Student: The target is a bacterial hemerythrin-like domain-containing protein.

Target sequence: MSMLVERLKREHVSLVDALNKVKELGVGSKEGQHKLLSAKIGLLAHLKAEDGQLYPALNQEAKNNDSLKRTLDLFARDMEMVSKDALNFFEKYAHGGSGLEFAKDFGRLYTVLSQRITKEEKSLYPEYDKLSR

Starting binder sequence: MSFFPFLFRILREQLLRKRERNKGNPKKQREIERAFRRADRIERRFKKDGFSSISDSDLYLIASIIDV

Structure prediction before any mutation:
Amino acid sequence: MSMLVERLKREHVSLVDALNKVKELGVGSKEGQHKLLSAKIGLLAHLKAEDGQLYPALNQEAKNNDSLKRTLDLFARDMEMVSKDALNFFEKYAHGGSGLEFAKDFGRLYTVLSQRITKEEKSLYPEYDKLSR
Amino acid sequence: MSFFPFLFRILREQLLRKRERNKGNPKKQREIERAFRRADRIERRFKKDGFSSISDSDLYLIASIIDV
Repeated sequence: MSMLVERLKREHVSLVDALNKVKELGVGSKEGQHKLLSAKIGLLAHLKAEDGQLYPALNQEAKNNDSLKRTLDLFARDMEMVSKDALNFFEKYAHGGSGLEFAKDFGRLYTVLSQRITKEEKSLYPEYDKLSR
Repeated sequence: MSFFPFLFRILREQLLRKRERNKGNPKKQREIERAFRRADRIERRFKKDGFSSISDSDLYLIASIIDV
């Protein structure tokens, strides 16, 4: 496993842990709102690492690999939707929120991000590790 | 390129909605306009210089820019 993939997987664990803490604290408190902001910053840094390091290498390889190209195209389409969901959630609850509406919105985001994380670790990151052979 | 092209578009959409929701509040309108200018400066640097131009402090600013 490459150093980049190892880092990206650790960042996934950190993101999930931060989201679980946001759920525990809620966003009605300043502590919860600060944790939500920290999770947002961590997600942005993670996405910067993927865009700056992971995807350039995979896109170069995909020029000669149609299966990889199709995989990358699917992840790219999904990224816009996931990005909107995440950034809209962070905006909606930056200054508070509670109750059933928060629980439903949080649950939806958590599911969407967890599914994306699973797909990245099972279907995308192994393609990067092949490049380091 | 997967996320960052979408980031700046999404931020602009959020700021536009926030500007509409805050019609009649001149103080908030000024804060939102400053947020637009800050986002535009960061995006221009990104388009010119790529990911190396996005510092950790830029990520913090991006993360807080819609909280105006």

All structures and binding effects discussed here are computed predictions, and none has been measured.

In the first trial, is binding lost with the binder edits K18H, A63E and I66H?

Tutor: Yes, predicted binding declines sharply. The binder's A63 rests against the target's K40 and I41 and makes a backbone hydrogen bond to K40; E63 gives these up and touches L37. H18 and H66 gain hydrogen bonds to the target's E91 and K40, respectively. Glutamate may be too bulky at 63, but the trial doesn't isolate it.

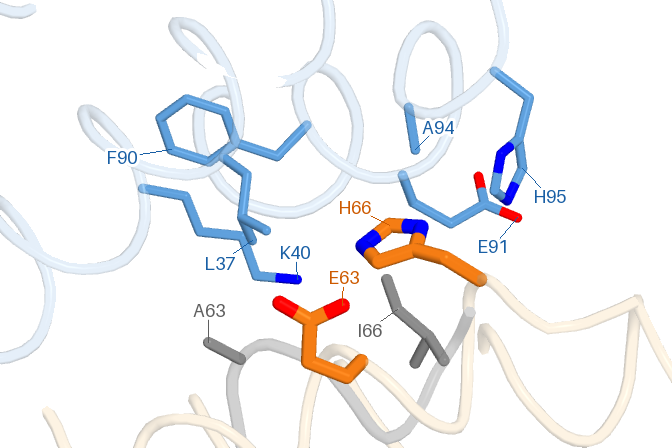
A63E and I66H near the target's L37, K40 and E91, with the old binder laid onto the new pose; old side chains are gray, new ones orange and target residues blue. Only one of the repeated predictions is pictured each time, with dashes for its possible hydrogen bonds; the text counts only contacts that most of the models share.

Student: Give me a call on F3M, F4K and R9H: keep, cut, or indifferent?

Tutor: Cut; predicted binding worsens greatly, and no reliable pose emerges. In the parent sequence, F3 nestles among the target's L44, L47, M79, S83 and L87, F4 lies against its K48, and R9 forms a salt bridge with its E80. Any of these could be the costly one to disturb.

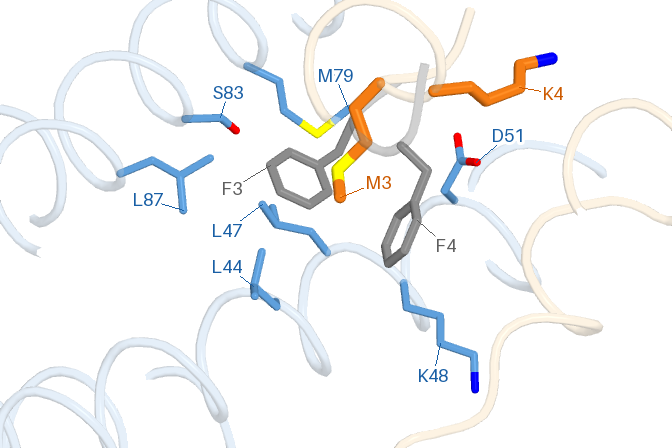
F3M and F4K with the target's L44, L47, K48, D51 and M79.

Student: What is the net effect on binding when the parent sequence is altered to give the F6Y variant?

Tutor: No net effect is predicted, so the edit isn't kept. Both rings lie against the target's M79 and E80, and the added hydroxyl finds no steady partner.

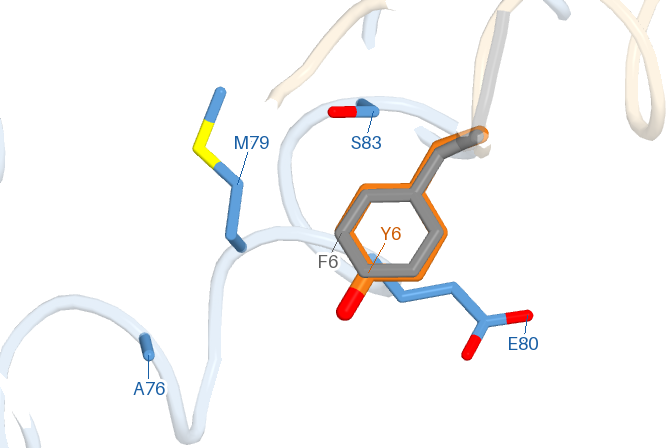
F6Y beside the target's M79 and E80.

Student: True or false: relative to the parent sequence, F4L, F51W, L59P and S64H would favor binding.

Tutor: False; they are predicted to disfavor it. W51 gains a hydrogen bond to the target's D51, and H64 reaches its L37. However, L4 only grazes D51, and both it and P59 lose contact with the target's K48. Proline may also strain the binder's third helix, though the blame can't be divided.

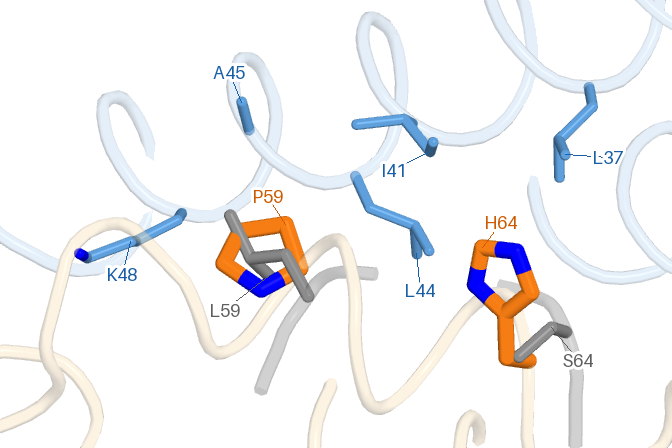
L59P and S64H near the target's L37, L44, A45 and K48.

Student: Should I expect Q14S, F51L, I66R and D67N to leave binding intact, or change it?

Tutor: Expect them to leave it intact; the parent sequence stays. Q14 hydrogen-bonds to the target's N88 and L87 backbone, while S14 bonds to E91. L51 still covers the target's D51, R66 moves from E91 to H95, and N67 keeps its backbone bond to H95. These contacts seem to allow some reshuffling.

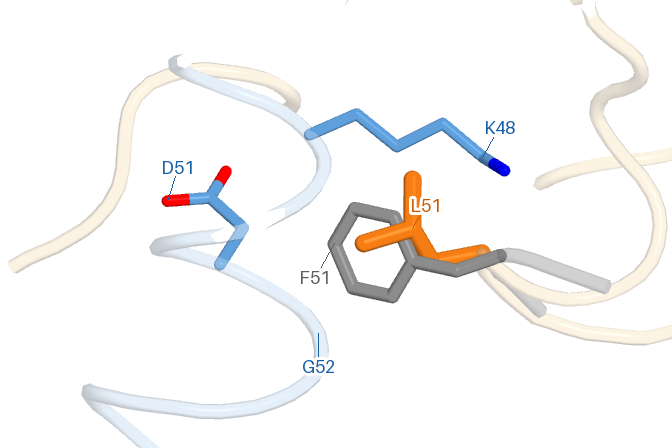
F51L beside the target's K48, D51 and G52.

Student: Do M1H, L7K and F51M weaken the interaction?

Tutor: Yes, the predicted interaction is much weaker, with no dependable pose. M1 scarcely meets the target, and F51 covers its D51 and G52. L7 only brushes the target's L44 and L87, but lysine would put a charge beside those greasy side chains, which is one possible explanation.

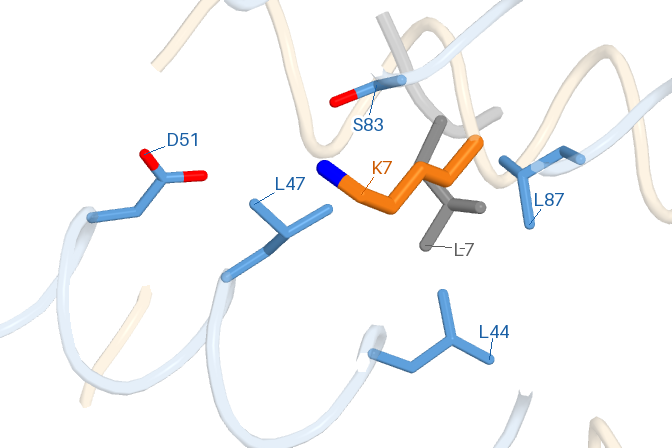
L7K near the target's L44, L47 and L87.

Student: Is binding lost with F3N, F6G and R17S?

Tutor: Yes, predicted binding falls steeply. N3 hydrogen-bonds to the target's D51 and still touches L47, but abandons L44, M79, S83 and L87. G6 and S17 lose their predecessors' contacts with M79, E80 and N88. A new hydrogen bond apparently can't repay so much lost contact.

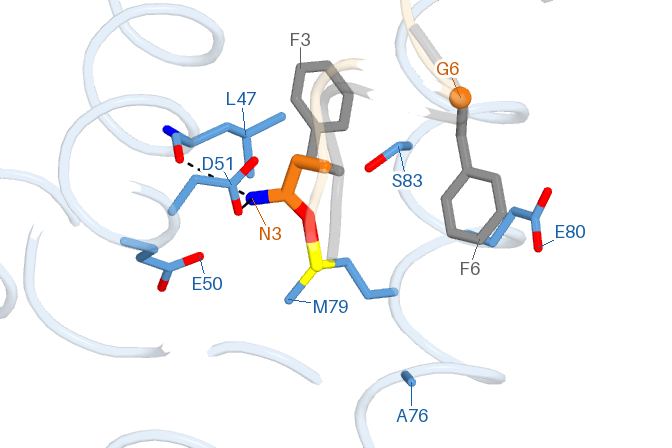
F3N and F6G with the target's L47, D51, M79 and E80.

Student: Keep, cut, or indifferent on F6N, R9L, Y60G and A63G?

Tutor: Cut; binding worsens in the prediction. N6 trades ring packing for a hydrogen bond to the target's E80, while L9 loses the salt bridge there. G60 and G63 give up most of the contact with the target's I41, and glycines tend to loosen a helix. The losses may add up.

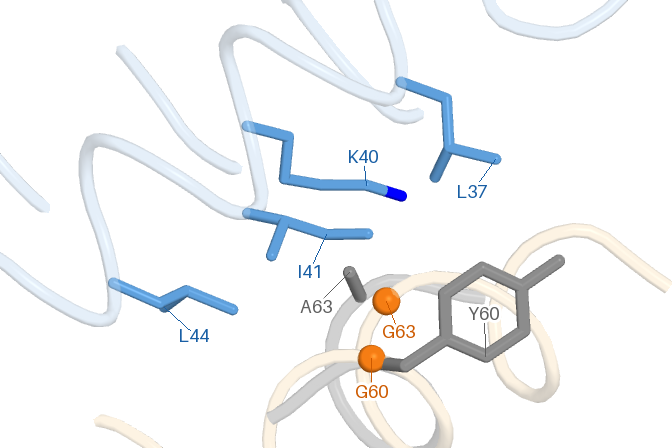
Y60G and A63G near the target's K40 and I41.

Student: What is the net effect of Y60N?

Tutor: Essentially none is predicted, and it isn't adopted. Y60 leans on the target's I41, which N60 hardly reaches. Either that contact matters little, or gains elsewhere offset it, such as a salt bridge from the binder's D67 to the target's K40.

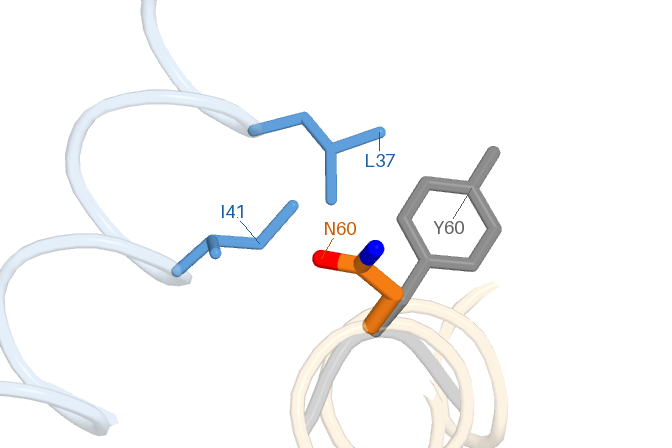
Y60N near the target's L37 and I41.

Student: True or false: F4S, Q14Y and R21D would favor binding.

Tutor: False; they are predicted to disfavor it strongly, leaving no trustworthy pose. The edits remove F4's ring from the target's K48, replace Q14's hydrogen-bonding amide near N88, and turn R21, a salt-bridge partner of the target's E91, into an acid that could repel it.

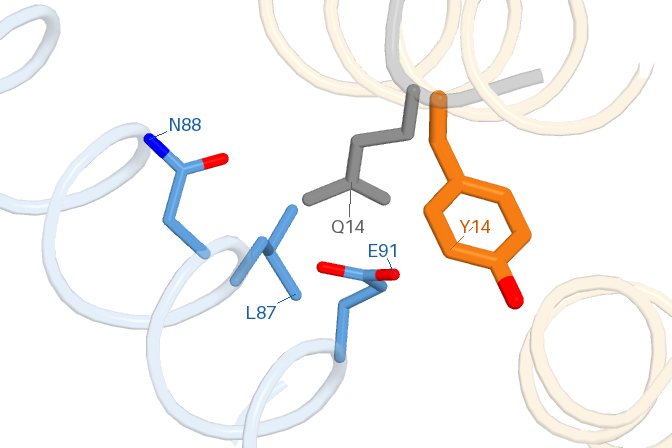
Q14Y with the target's L87, N88 and E91.

Student: Should I expect F4D to leave binding intact, or change it?

Tutor: Expect a large change for the worse, with no convincing pose. This edit stands alone, so position 4 itself matters. F4 lies along the target's K48 while its backbone hydrogen-bonds to D51. Aspartate removes the ring and brings negative charge near D51. Since variants carrying lysine, leucine or serine here also fare worse, I infer that the ring is valuable.

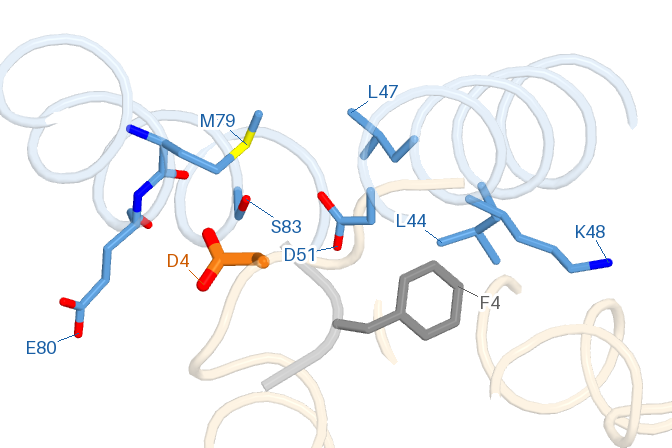
F4D near the target's K48 and D51, with the variant laid onto the earlier design's pose.

Student: Do M1S, S2M and Y60L weaken the interaction?

Tutor: No, the predicted interaction tightens, and this becomes the parent sequence. Where M1 made little contact, S1 rests against the target's Y55 and A76. M2 replaces a backbone hydrogen bond to D51 with packing against it, and L60 retains the contact with I41. A better-seated N-terminus may help, but no edit earns the credit alone.

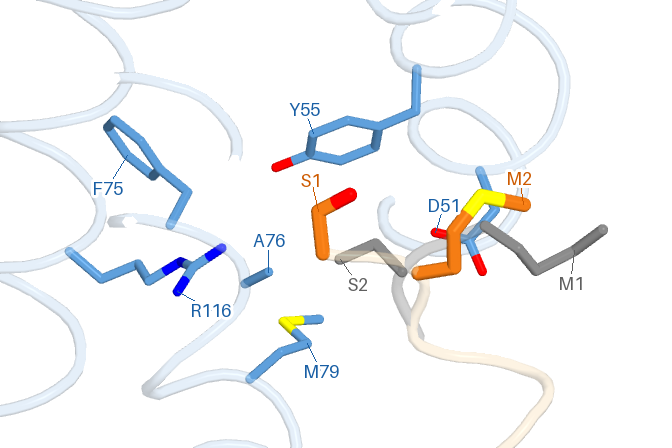
M1S and S2M near the target's D51, Y55 and A76.

Student: Is binding lost with D56E, L59F and I62L?

Tutor: Yes, predicted binding declines. F59 touches the target's L44, A45 and K48 just as L59 does, L62 loses a faint contact with L44, and neither acid at 56 has a steady partner. The binder's I54 loses its backbone bond to the target's K48, and K18 lets go of E91, so the larger ring may shift the fit.

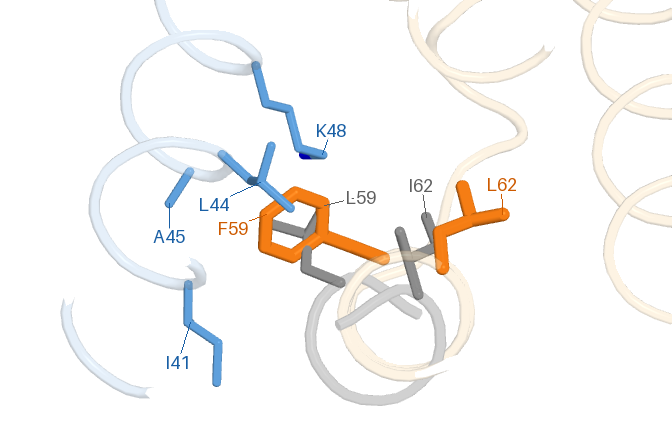
L59F and I62L near the target's L44, A45 and K48.

Student: Give me a call on A63S: keep, cut, or indifferent?

Tutor: Keep; predicted binding improves greatly, making this the new parent sequence. S63 preserves alanine's backbone hydrogen bond to the target's K40 and adds a side-chain one. Serine probably suits the spot by offering a hydroxyl with little extra bulk, which neither glutamate nor glycine does. Contacts around the target's K48 and Y55 also shift, so the new bond may not explain everything.

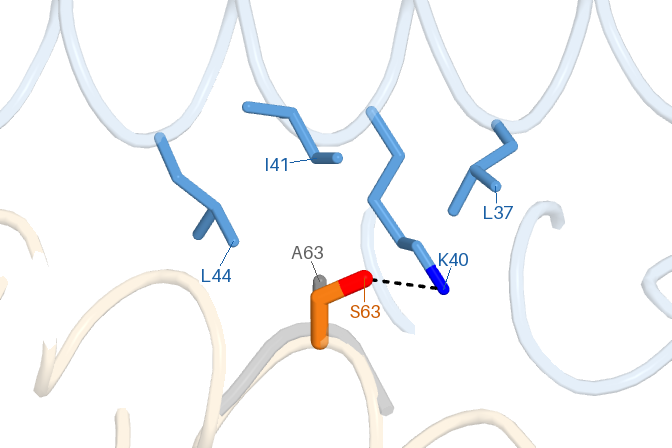
A63S beside the target's K40, I41 and L44.

Student: What is the net effect of F3N, I10Y and D67I?

Tutor: A large predicted loss, with no reliable pose. F3's ring is gone again, a bulkier tyrosine replaces I10 against the target's S83, K84 and L87, and I67 can't form D67's salt bridge to K40. All are plausible contributors.

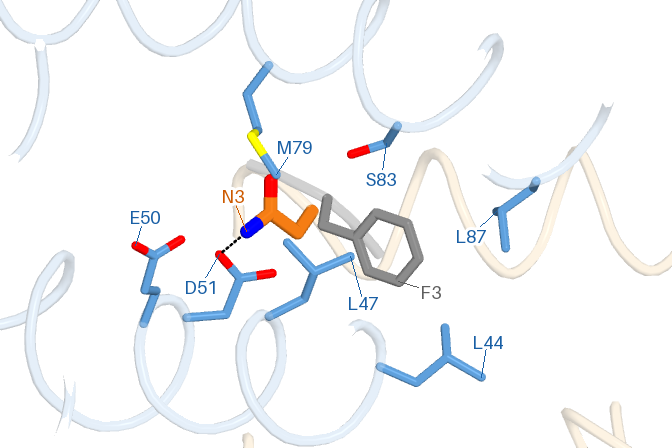
F3N among the target's L44, L47, M79 and L87.

Student: True or false: F3V, F51E and D67M would favor binding.

Tutor: False; they are predicted to disfavor it heavily, and the pose is again uncertain. Valine is hydrophobic but probably too short to span the target's L44, M79 and L87 as F3 does. E51 brings an acid toward the target's D51, and M67 forfeits the charge pairing with K40. Every variant lacking F3 fares badly, though each carries other edits.

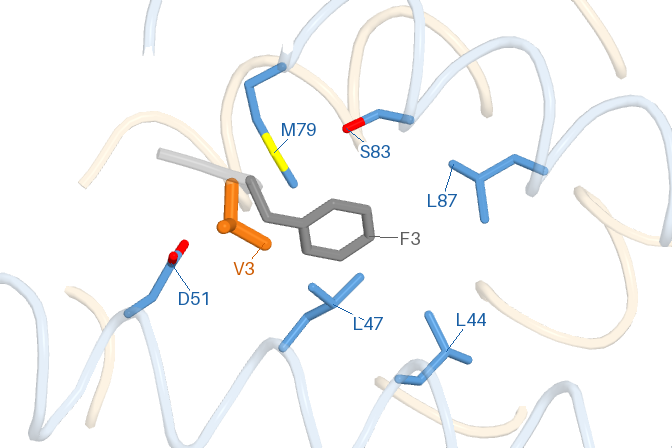
F3V among the target's L44, L47, M79 and L87, with the variant laid onto the earlier design's pose.

Student: Should I expect F6H, Q14I, I42L and K48R to leave binding intact, or change it?

Tutor: Expect it to stay about level, so they aren't carried forward. H6 lies on the target's M79 and E80 as F6 does. I14 exchanges hydrogen bonds for packing on L87 and E91, suggesting that those bonds are replaceable. The binder's positions 42 and 48 have no steady target contact before or after.

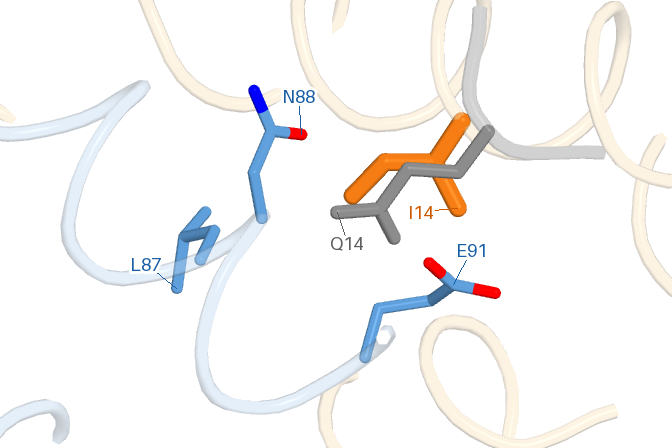
Q14I beside the target's L87, N88 and E91.

Student: Do F6H, R34N, R38N and F51V weaken the interaction?

Tutor: No, it is predicted to tighten, and these edits join the parent sequence. H6 keeps the contacts with the target's M79 and E80, while V51 stays on its K48 and D51 but leaves G52. Positions 34 and 38 make no steady target contact either way. The binder's L7 now settles on L87 and I54 regains its backbone bond to the target's K48, but other contacts vanish, so the gain isn't clearly explained.

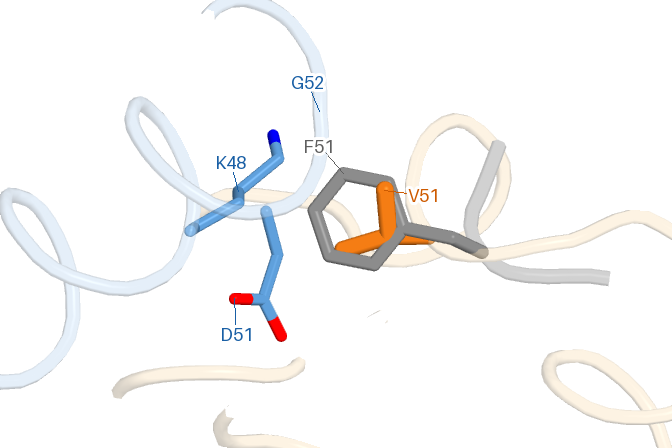
F51V beside the target's K48, D51 and G52.

Student: Is binding lost with K18N?

Tutor: No, predicted binding is preserved, and the parent sequence stays. N18 loses K18's packing and salt bridge with the target's E91. That pairing seems dispensable, perhaps because the binder's R21 also pairs with E91.

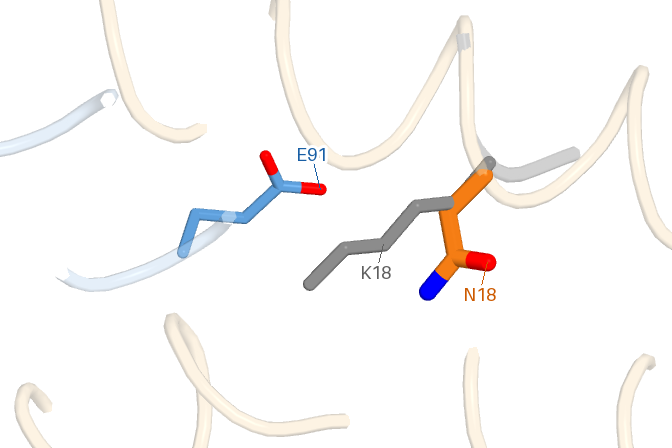
K18N near the target's E91.

Student: Which design is best overall?

Tutor: The one carrying M1S, S2M, F6H, R34N, R38N, F51V, Y60L and A63S. It has a confidently modelled interface and is predicted to bind far better than the start.

Final sequence: SMFFPHLFRILREQLLRKRERNKGNPKKQREIENAFRNADRIERRFKKDGVSSISDSDLLLISSIIDV

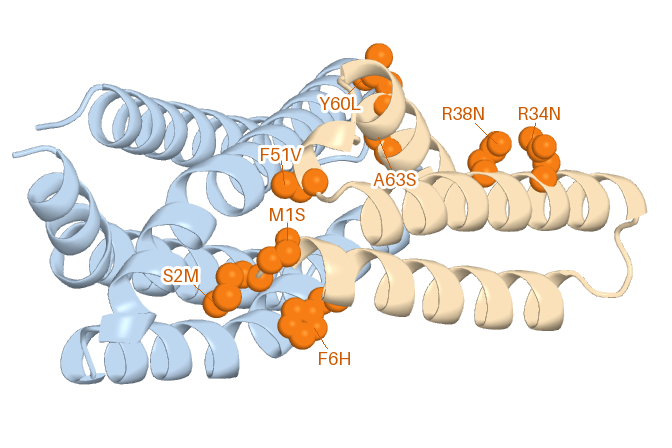
The final complex, with the target pale blue, the binder pale orange and side chains that differ from the start as orange spheres.

Student: What does this target want from a binder?

Tutor: The predictions favor phenylalanine at binder position 3, filling the target's largely hydrophobic patch of L44, L47, M79 and L87, and another at 4 along K48, with both backbones bonded to D51. They also favor a small hydroxyl-bearing residue at 63 to engage the target's K40. Edits made alone support positions 4 and 63; the case for 3 rests on combined edits.

Around these, the favored design has aliphatic side chains at 7, 10 and 59, and complementary charges: R9 with the target's E80, R21 with E91, and D67 with K40. Position 6 accepts several kinds of ring, while 14, 18, 51 and 60 tolerate some variety.

The predictions argue against losing either phenylalanine, and especially against an acid at 4. Less certainly, they disfavor charge at 7, acids at 21 or 51, proline or extra bulk at 59, and glutamate or glycine at 63.